A helical minibinder against a Pandoraea permease

A tryptophan sat in the middle of the site on this Pandoraea permease, with a mostly hydrophobic helical surface on one side, a polar pocket on the other, and a cluster of basic residues toward one end. The binder, a 93-residue miniprotein, lay across the site with its second and third helices. Every structure and every effect on binding described here came from computation, not from experiment.

The target sequence was: MPLSPPDFIGILGAAFVVLAYFLNQTDRLSSGDWRFPAINLSGSALITVSLVYNPNPASLLIEIFWGAISLYGLQKTLRRASA

The starting binder was: PSEGDLLFAEAKELMRQNPQLEGPGVVLELRVEQFKSFIRYLKAEAAAAEEEGDEAQLAEDEEAVEALKEAAVDLFKVLIEVIKEQNAEAAAQ

The predicted pose of the binder on its target:
Amino acid sequence: MPLSPPDFIGILGAAFVVLAYFLNQTDRLSSGDWRFPAINLSGSALITVSLVYNPNPASLLIEIFWGAISLYGLQKTLRRASA
Amino acid sequence: PSEGDLLFAEAKELMRQNPQLEGPGVVLELRVEQFKSFIRYLKAEAAAAEEEGDEAQLAEDEEAVEALKEAAVDLFKVLIEVIKEQNAEAAAQ
């Protein structure tokens, strides 16, 4: 069965999470760099959009929690960058 | 192992039992590793703040670390119950 457009959006979101994880674990992107929470927040947003069409309670809870963490991290890293 | 580590292991095993949660299970594993990296970052920032005598930053970072760890434990407890319900629904089909 071919993937629907919402499935591609969810896969793209997961790819963002993988990208942020990979760059962070190889020391190419610090957890204190605003781009790290920004990529993760974008990933959370994309996965959440996909969940509108194919709801999954466990996945939604994960993305709400990590989305909130990403927002905090983004605020913190942007505040540090402007200091 | 910490309470969070035990709860994460339980959640991961429960997600493995449900094919619909295979993708979400992979995402959760990555999220946990990112979370640990972020906690290490906050602890490093707190150490730097302590060395510089920045008591406000130190307090903020220490409170954030503890709040995040507590929230993660609470999340995993709720998540386990949600996964159990999803697994029960899948088994009933």
């Amino acid at each position: 069965m071919p993937l629907s457009p919402p499935d591609f959006i969810g896969i793209l979101g997961a790819a963002f999470v993988v990208l942020a994880y990979f760059l962070n674990q190889t020391d190419r992107l610090s957890s204190g760099d605003w781009r790290f929470p920004a990529i993760n927040l974008s990933g959370s947003a994309l996965i959440t959009v996909s969940l509108v069409y194919n709801p999954n309670p466990a996945s939604l809870l994960i993305e709400i929690f990590w989305g909130a963490i990403s927002l905090y991290g983004l605020q913190k890293t942007l505040r540090r960058a402007s200091a | 192992p910490s309470e969070g580590d035990l709860l994460f292991a339980e959640a991961k095993e429960l997600m493995r039992q449900n094919p619909q949660l295979e993708g979400p299970g992979v995402v959760l594993e990555l999220r946990v590793e990112q979370f640990k990296s972020f906690i290490r970052y906050l602890k490093a920032e707190a150490a730097a703040a302590e060395e510089e005598g920045d008591e406000a930053q130190l307090a903020e970072d220490e409170e954030a670390v503890e709040a995040l760890k507590e929230a993660a434990v609470d999340l995993f407890k709720v998540l386990i119950e949600v996964i159990k319900e999803q697994n029960a629904e899948a088994a009933a089909q």

Each mutant was compared with the reference, the best design up to that point. Edited residues always belong to the binder, and the partners they touch belong to the target.

The first mutant was R31->E/L75->G. In helix 2, R31 lay against the target's central tryptophan, W66, hydrogen-bonded to N40 and S44, and formed a salt bridge with E63. In helix 3, L75 covered L61, F65 and W66. The pair appeared detrimental to predicted binding. E31 put a negative charge beside E63, while G75 only grazed F65, so repulsion and lost packing were both plausible causes.

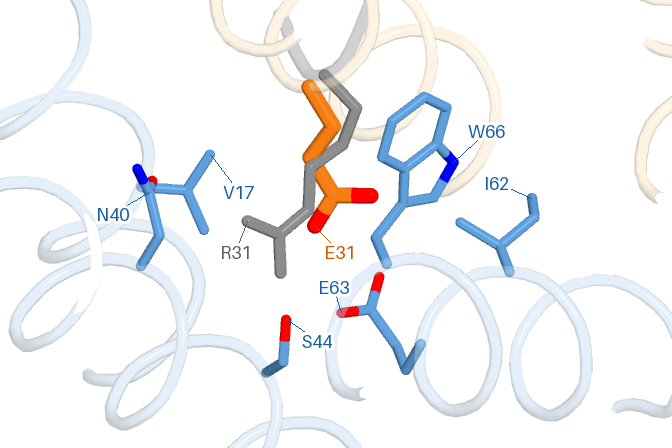
R31->E near the target's N40, S44, E63 and W66, with the old side chain gray, the new one orange and target residues blue. The close-ups each come from a single predicted structure, whose polar contacts are dashed; the discussion ignores those that don't recur across predictions.

Next came L28->A/A72->L, at a leucine resting on the target's I62 and W66 and an alanine just reaching F65. The change was computed to be neutral for binding. A28 lost nearly all contact, but L72 settled on F65 and W66, so packing gained on one helix may have offset packing lost on the other.

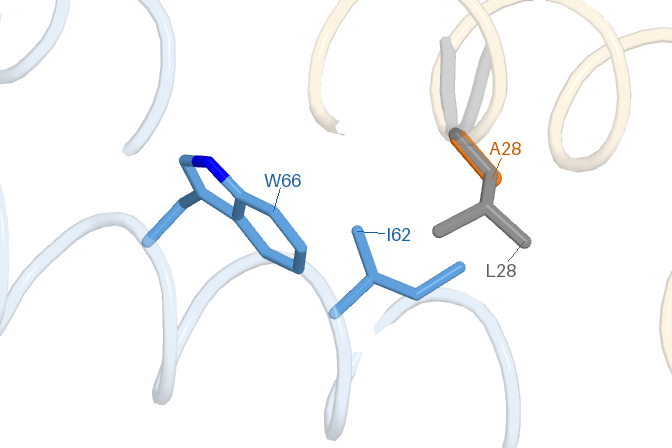
L28->A beside the target's I62 and W66.

E45->W/Q86->I altered opposite ends of the interface. E45 formed salt bridges with the target's K76 and R80, and Q86 lay on P57 while hydrogen-bonding to N56 and the A58 backbone. Modelled binding suffered. W45 still touched K76 and R80, and I86 still touched P57, but hydrophobic contact apparently could not replace the polar bonds.

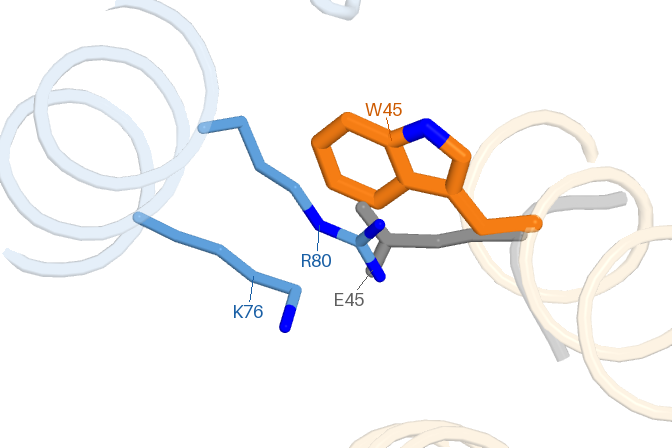
E45->W beside the target's K76 and R80.

R31->M/F38->K replaced the arginine in the polar pocket and a phenylalanine lying on the target's I69, Y72 and G73. The predicted outcome was a large loss of binding, and the binder could no longer be placed reliably. With no contacts to read, the cause remained uncertain, although methionine cannot donate a side-chain hydrogen bond to E63 and lysine would bring charge to a largely nonpolar patch.

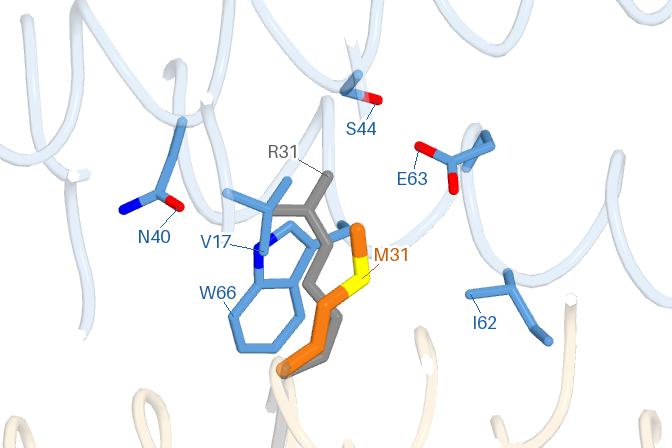
R31->M with the target's N40, S44, E63 and W66.

Q34->N/L75->F involved the leucine over the target's L61, F65 and W66, and a glutamine that sat between Y21 and F36, hydrogen-bonding to N40 and the V17 backbone. Relative to the reference, the predicted interaction was stronger. N34 gave up the backbone bond but kept the other contacts, and F75 extended its reach to I62. The ring probably filled that hydrophobic surface better, though the edits were not tested separately. This mutant became the reference.

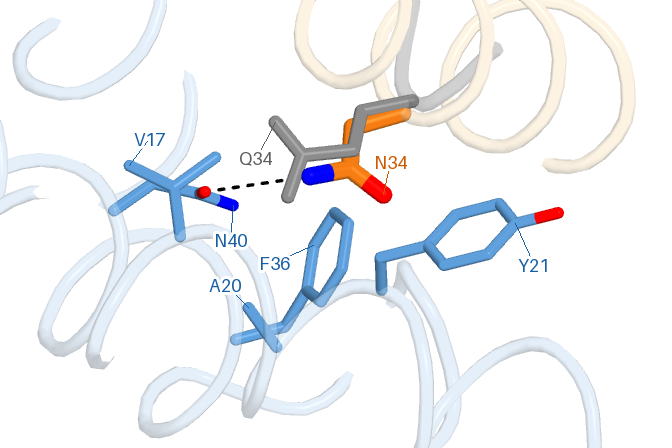
Q34->N among the target's V17, Y21, F36 and N40.

In F35->M/Q86->N, the starting point was a ring lying across the target's W66 and I69, and the glutamine bonded to N56 and A58. These edits appeared detrimental to computed binding. M35 retained only W66, and N86 made no lasting contact. Asparagine offers the same amide as glutamine, but here it was presumably a methylene too short.

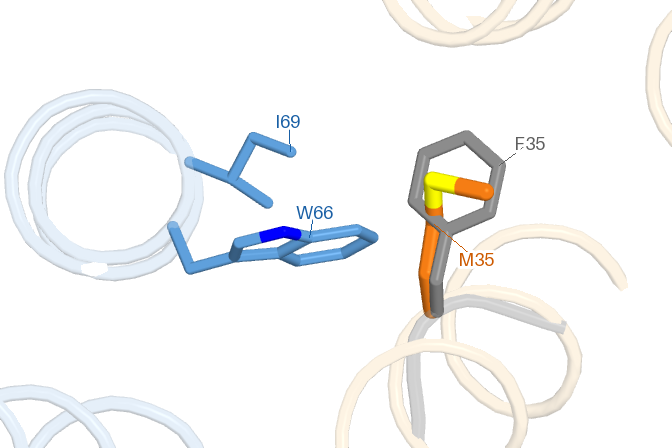
F35->M beside the target's W66 and I69.

E60->N/Q86->T changed that glutamine again, along with a helix 3 glutamate that paired with the target's K76, R79 and R80. The change hurt predicted binding. N60 was left with a hydrogen bond to K76, and T86 did not hold on to the target. Both were shorter than the residues they replaced, and N60 also lacked the charge that would suit a basic cluster.

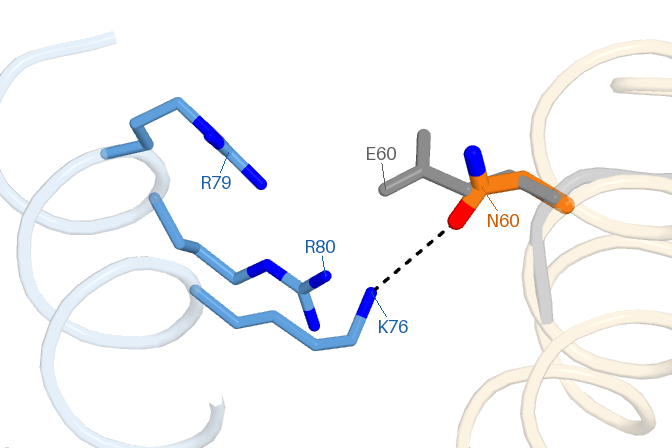
E60->N facing the target's K76, R79 and R80.

F35->I/A64->V combined an edit of the ring on the target's W66 and I69 with one at an alanine that brushed Y72. Binding was modelled for the pair and came out weaker. V64 did pack against Y72, but I35 scarcely reached either old partner. A compact, branched side chain seemed a poor substitute for a broad aromatic face.

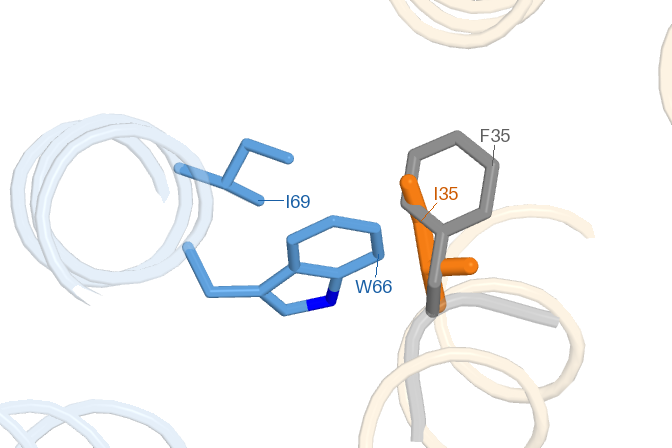
F35->I beside the target's W66 and I69.

R31->H/N34->D edited neighbors in the polar pocket. R31 was bonded to the target's S44, E63 and the backbones of N40 and W66, while N34 lay between Y21 and F36 and bonded to N40. The outcome was a predicted gain in binding. H31 stayed against V17 and W66 and hydrogen-bonded to E63, and D34 kept the asparagine's contacts. The contacts did not explain the gain, since polar bonds were lost, but a compact donor for E63 seemed sufficient. Both edits went into the reference.

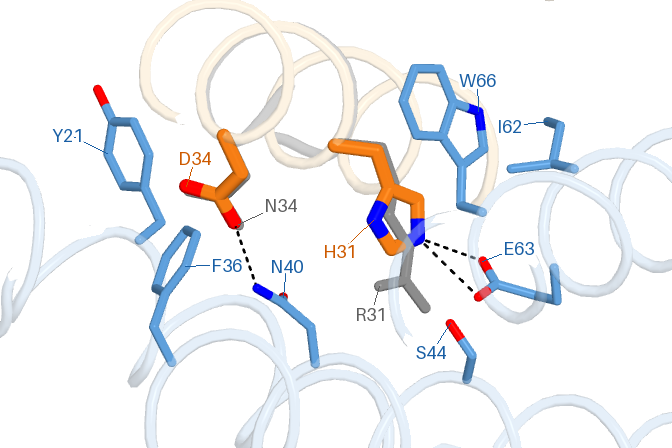
R31->H/N34->D with the target's Y21, F36, N40, E63 and W66.

L21->Y/L30->F exchanged leucines for aromatic residues. L21 only skimmed the target's N56 and A58, whereas L30 rested on V17, V18 and Y21. The modelled interaction was weaker than the reference's. The new tyrosine packed on A58, but the binder's Q20 and Q86 both lost their hydrogen bonds to N56, perhaps through crowding. F30 also let go of V17.

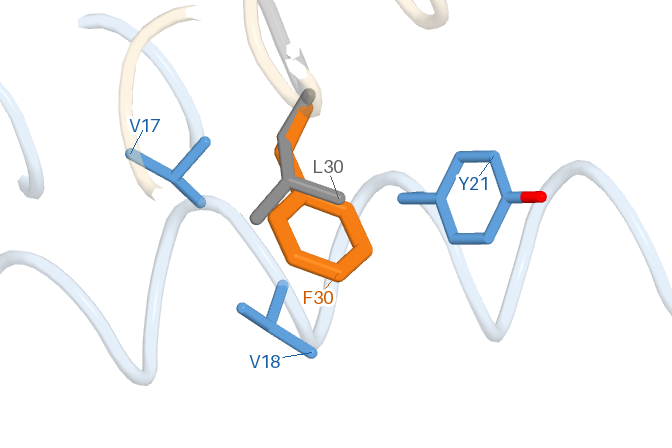
L30->F beside the target's V17, V18 and Y21.

A64->R/Q86->P revisited the alanine near the target's Y72 and the glutamine holding N56, P57 and A58. The pair appeared severely detrimental to predicted binding. R64 lay against Y72, while P86 had no stable partner. Proline removed the amide and probably disturbed the end of helix 3, and the arginine may have been unwelcome so near the target's basic cluster.

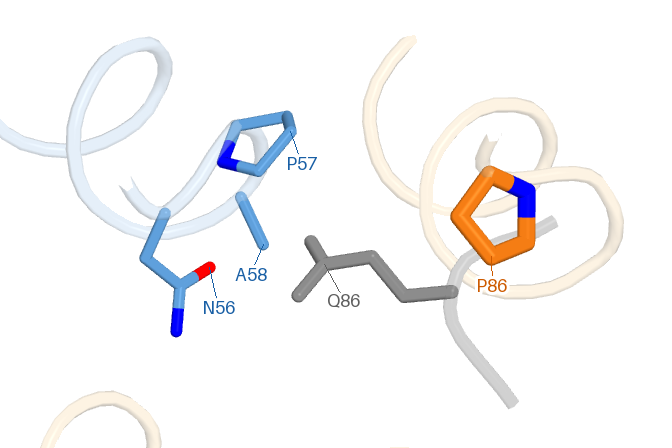
Q86->P near the target's N56, P57 and A58.

E33->Q/Y41->D concerned a glutamate leaning on the target's Y21 and a tyrosine covering the loop residues S31 and G32. The change hurt computed binding. Q33 kept its contact, and D41 hydrogen-bonded to S31 but no longer covered G32. The binder's Q57 also lost its bond to R80. The loop may have been better served by a flat ring than by a new hydrogen bond.

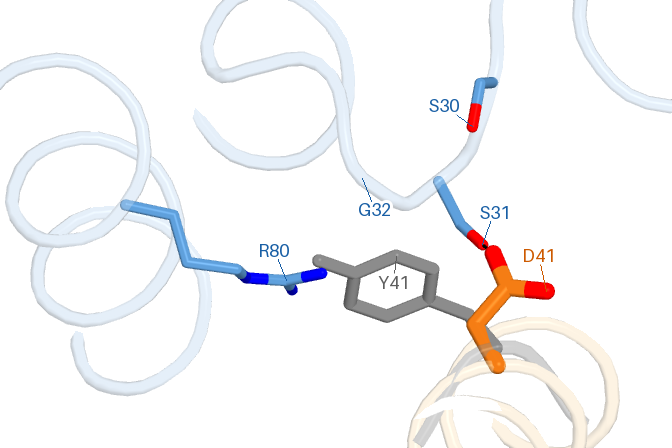
Y41->D beside the target's S31, G32 and R80.

F35->E/E60->D changed the ring on the target's W66 and I69 and the glutamate bridging to K76 and R79. When binding was computed, it fell sharply. The binder adopted a different pose, in which neither new residue held the target. Putting a carboxylate against a hydrophobic surface was the likelier cause, though the shorter acid at position 60 may have contributed.

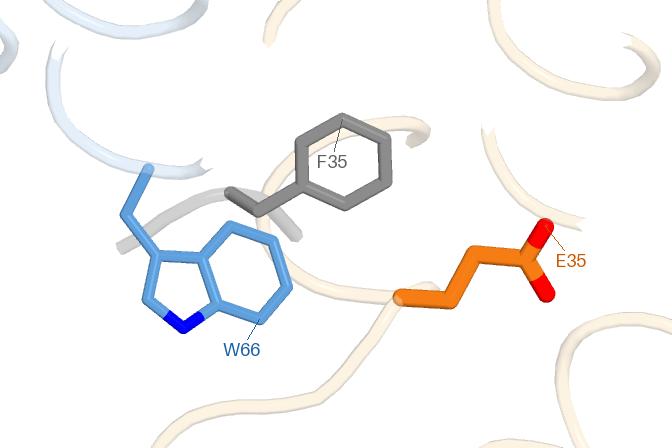
F35->E near the target's W66, with the old binder laid onto the new pose.

L30->G/E45->H replaced the leucine on the target's V17, V18 and Y21 and the glutamate paired with K76 and R80. The result was a loss of predicted binding. G30 made only a glancing contact with V17, and H45 touched R80 without a salt bridge. The binder's L42 and D61 also lost K76. Lost packing, glycine's low helix propensity and the missing charge could each have mattered.

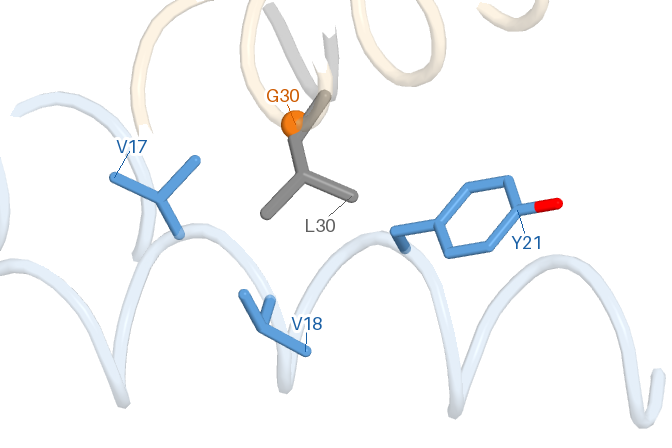
L30->G beside the target's V17, V18 and Y21.

F35->W/A71->L enlarged the ring on the target's W66 and I69 and an alanine touching F65. The predicted interaction was neither stronger nor weaker, and the reference stayed. Both residues kept the same partners. Unlike methionine, isoleucine and glutamate, tryptophan maintained the packing at position 35, which suggested that an aromatic face mattered more than extra bulk.

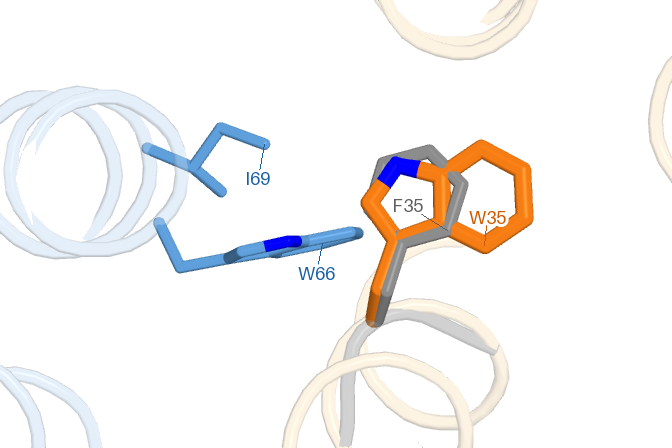
F35->W against the target's W66 and I69.

L21->I/D34->E made conservative exchanges at the leucine skimming the target's N56 and A58 and the aspartate bonded to N40 between Y21 and F36. They appeared detrimental to modelled binding. I21 remained marginal, while E34 kept the aspartate's partners and added a hydrogen bond to the target's Y21 backbone. The contacts offered no explanation for the loss.

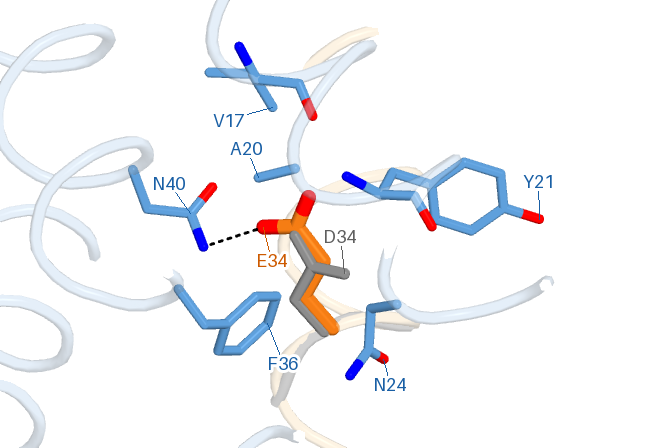
D34->E among the target's Y21, F36 and N40.

L30->Y/F38->L swapped side-chain types between the leucine on the target's V17, V18 and Y21 and the phenylalanine on Y72 and G73. The change was predicted to be neutral and was not kept. Y30 touched V18 and Y21, as F30 had, and L38 only brushed S31 and I69. Position 38 therefore seemed not to require a ring, and the earlier loss with L21->Y/L30->F may have owed more to position 21.

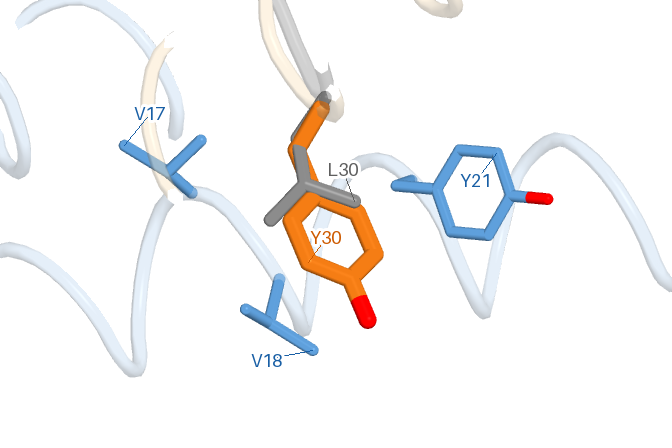
L30->Y beside the target's V17, V18 and Y21.

D34->Q/E45->D lengthened the residue bonded to the target's N40 and shortened the one paired with K76 and R80. The pair neither helped nor hurt computed binding, so the reference stood. Q34 regained the bond to the V17 backbone, and D45 kept both salt bridges. Set beside the tryptophan and histidine mutants, this suggested that charge mattered more than length at position 45.

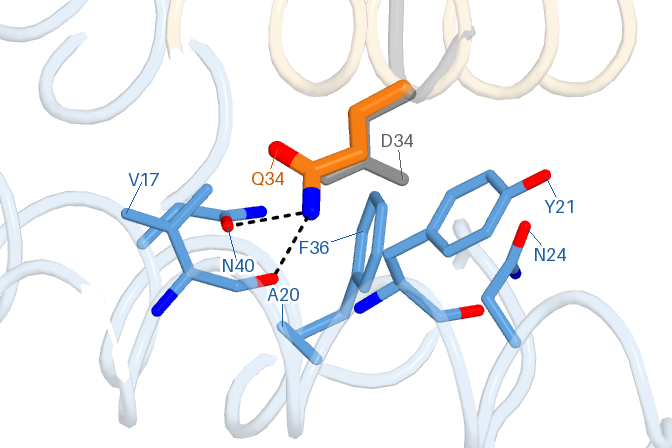
D34->Q among the target's V17, Y21, F36 and N40.

D34->N/Q57->E edited the aspartate bonded to the target's N40 and a helix 3 glutamine hydrogen-bonded to R80. The outcome was a gain in predicted binding. N34 kept the aspartate's contacts and also packed on N40. E57 formed salt bridges with K76 and R80, although the binder's E45 gave up K76. Another acid plausibly suited the basic cluster, but the credit could not be divided between the edits. Both were kept.

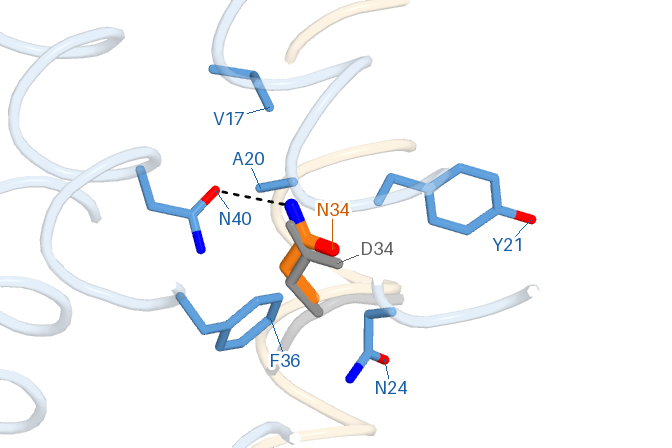
D34->N among the target's Y21, F36 and N40.

That mutant was the best overall. It differed from the start by R31->H/Q34->N/Q57->E/L75->F, had a confidently modelled interface, and was predicted to bind far better.

Its sequence was: PSEGDLLFAEAKELMRQNPQLEGPGVVLELHVENFKSFIRYLKAEAAAAEEEGDEAELAEDEEAVEALKEAAVDFFKVLIEVIKEQNAEAAAQ

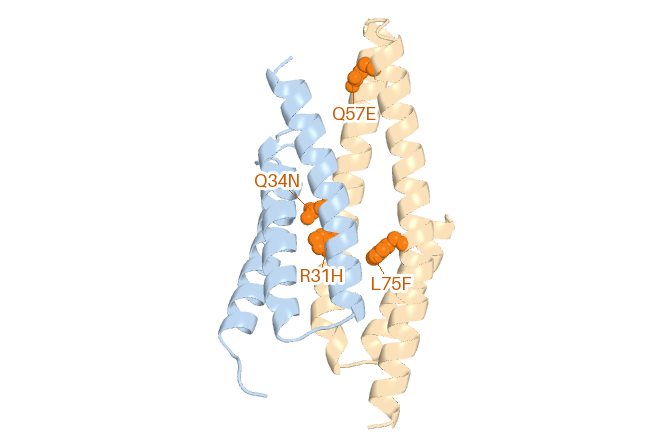
The final complex, with the target pale blue, the binder pale orange and the side chains that differ from the start as orange spheres.

Taken together, the predictions favored hydrophobic cover around the target's W66, with an aromatic residue at binder position 35 and phenylalanine at 75, alongside leucines at 28 and 79. They also favored a sizeable side chain at 30 over the target's V17, V18 and Y21, a nonpolar one at 38, and tyrosine at 41 on the loop. In the polar pocket, the preferred design had histidine at 31 bonding to the target's E63 and asparagine at 34 bonding to N40. The target's K76, R79 and R80 were best met by acids at binder positions 45, 57, 60 and 61. At the other end, only glutamine at 86 held the target's N56 and A58, and every mutant that replaced it fared worse.

Since edits always came in pairs, these assignments remained inferences. The predictions argued against charge on the hydrophobic surface, an acid facing the target's E63, glycine at packing positions, and shortening or neutralizing the glutamate at binder position 60.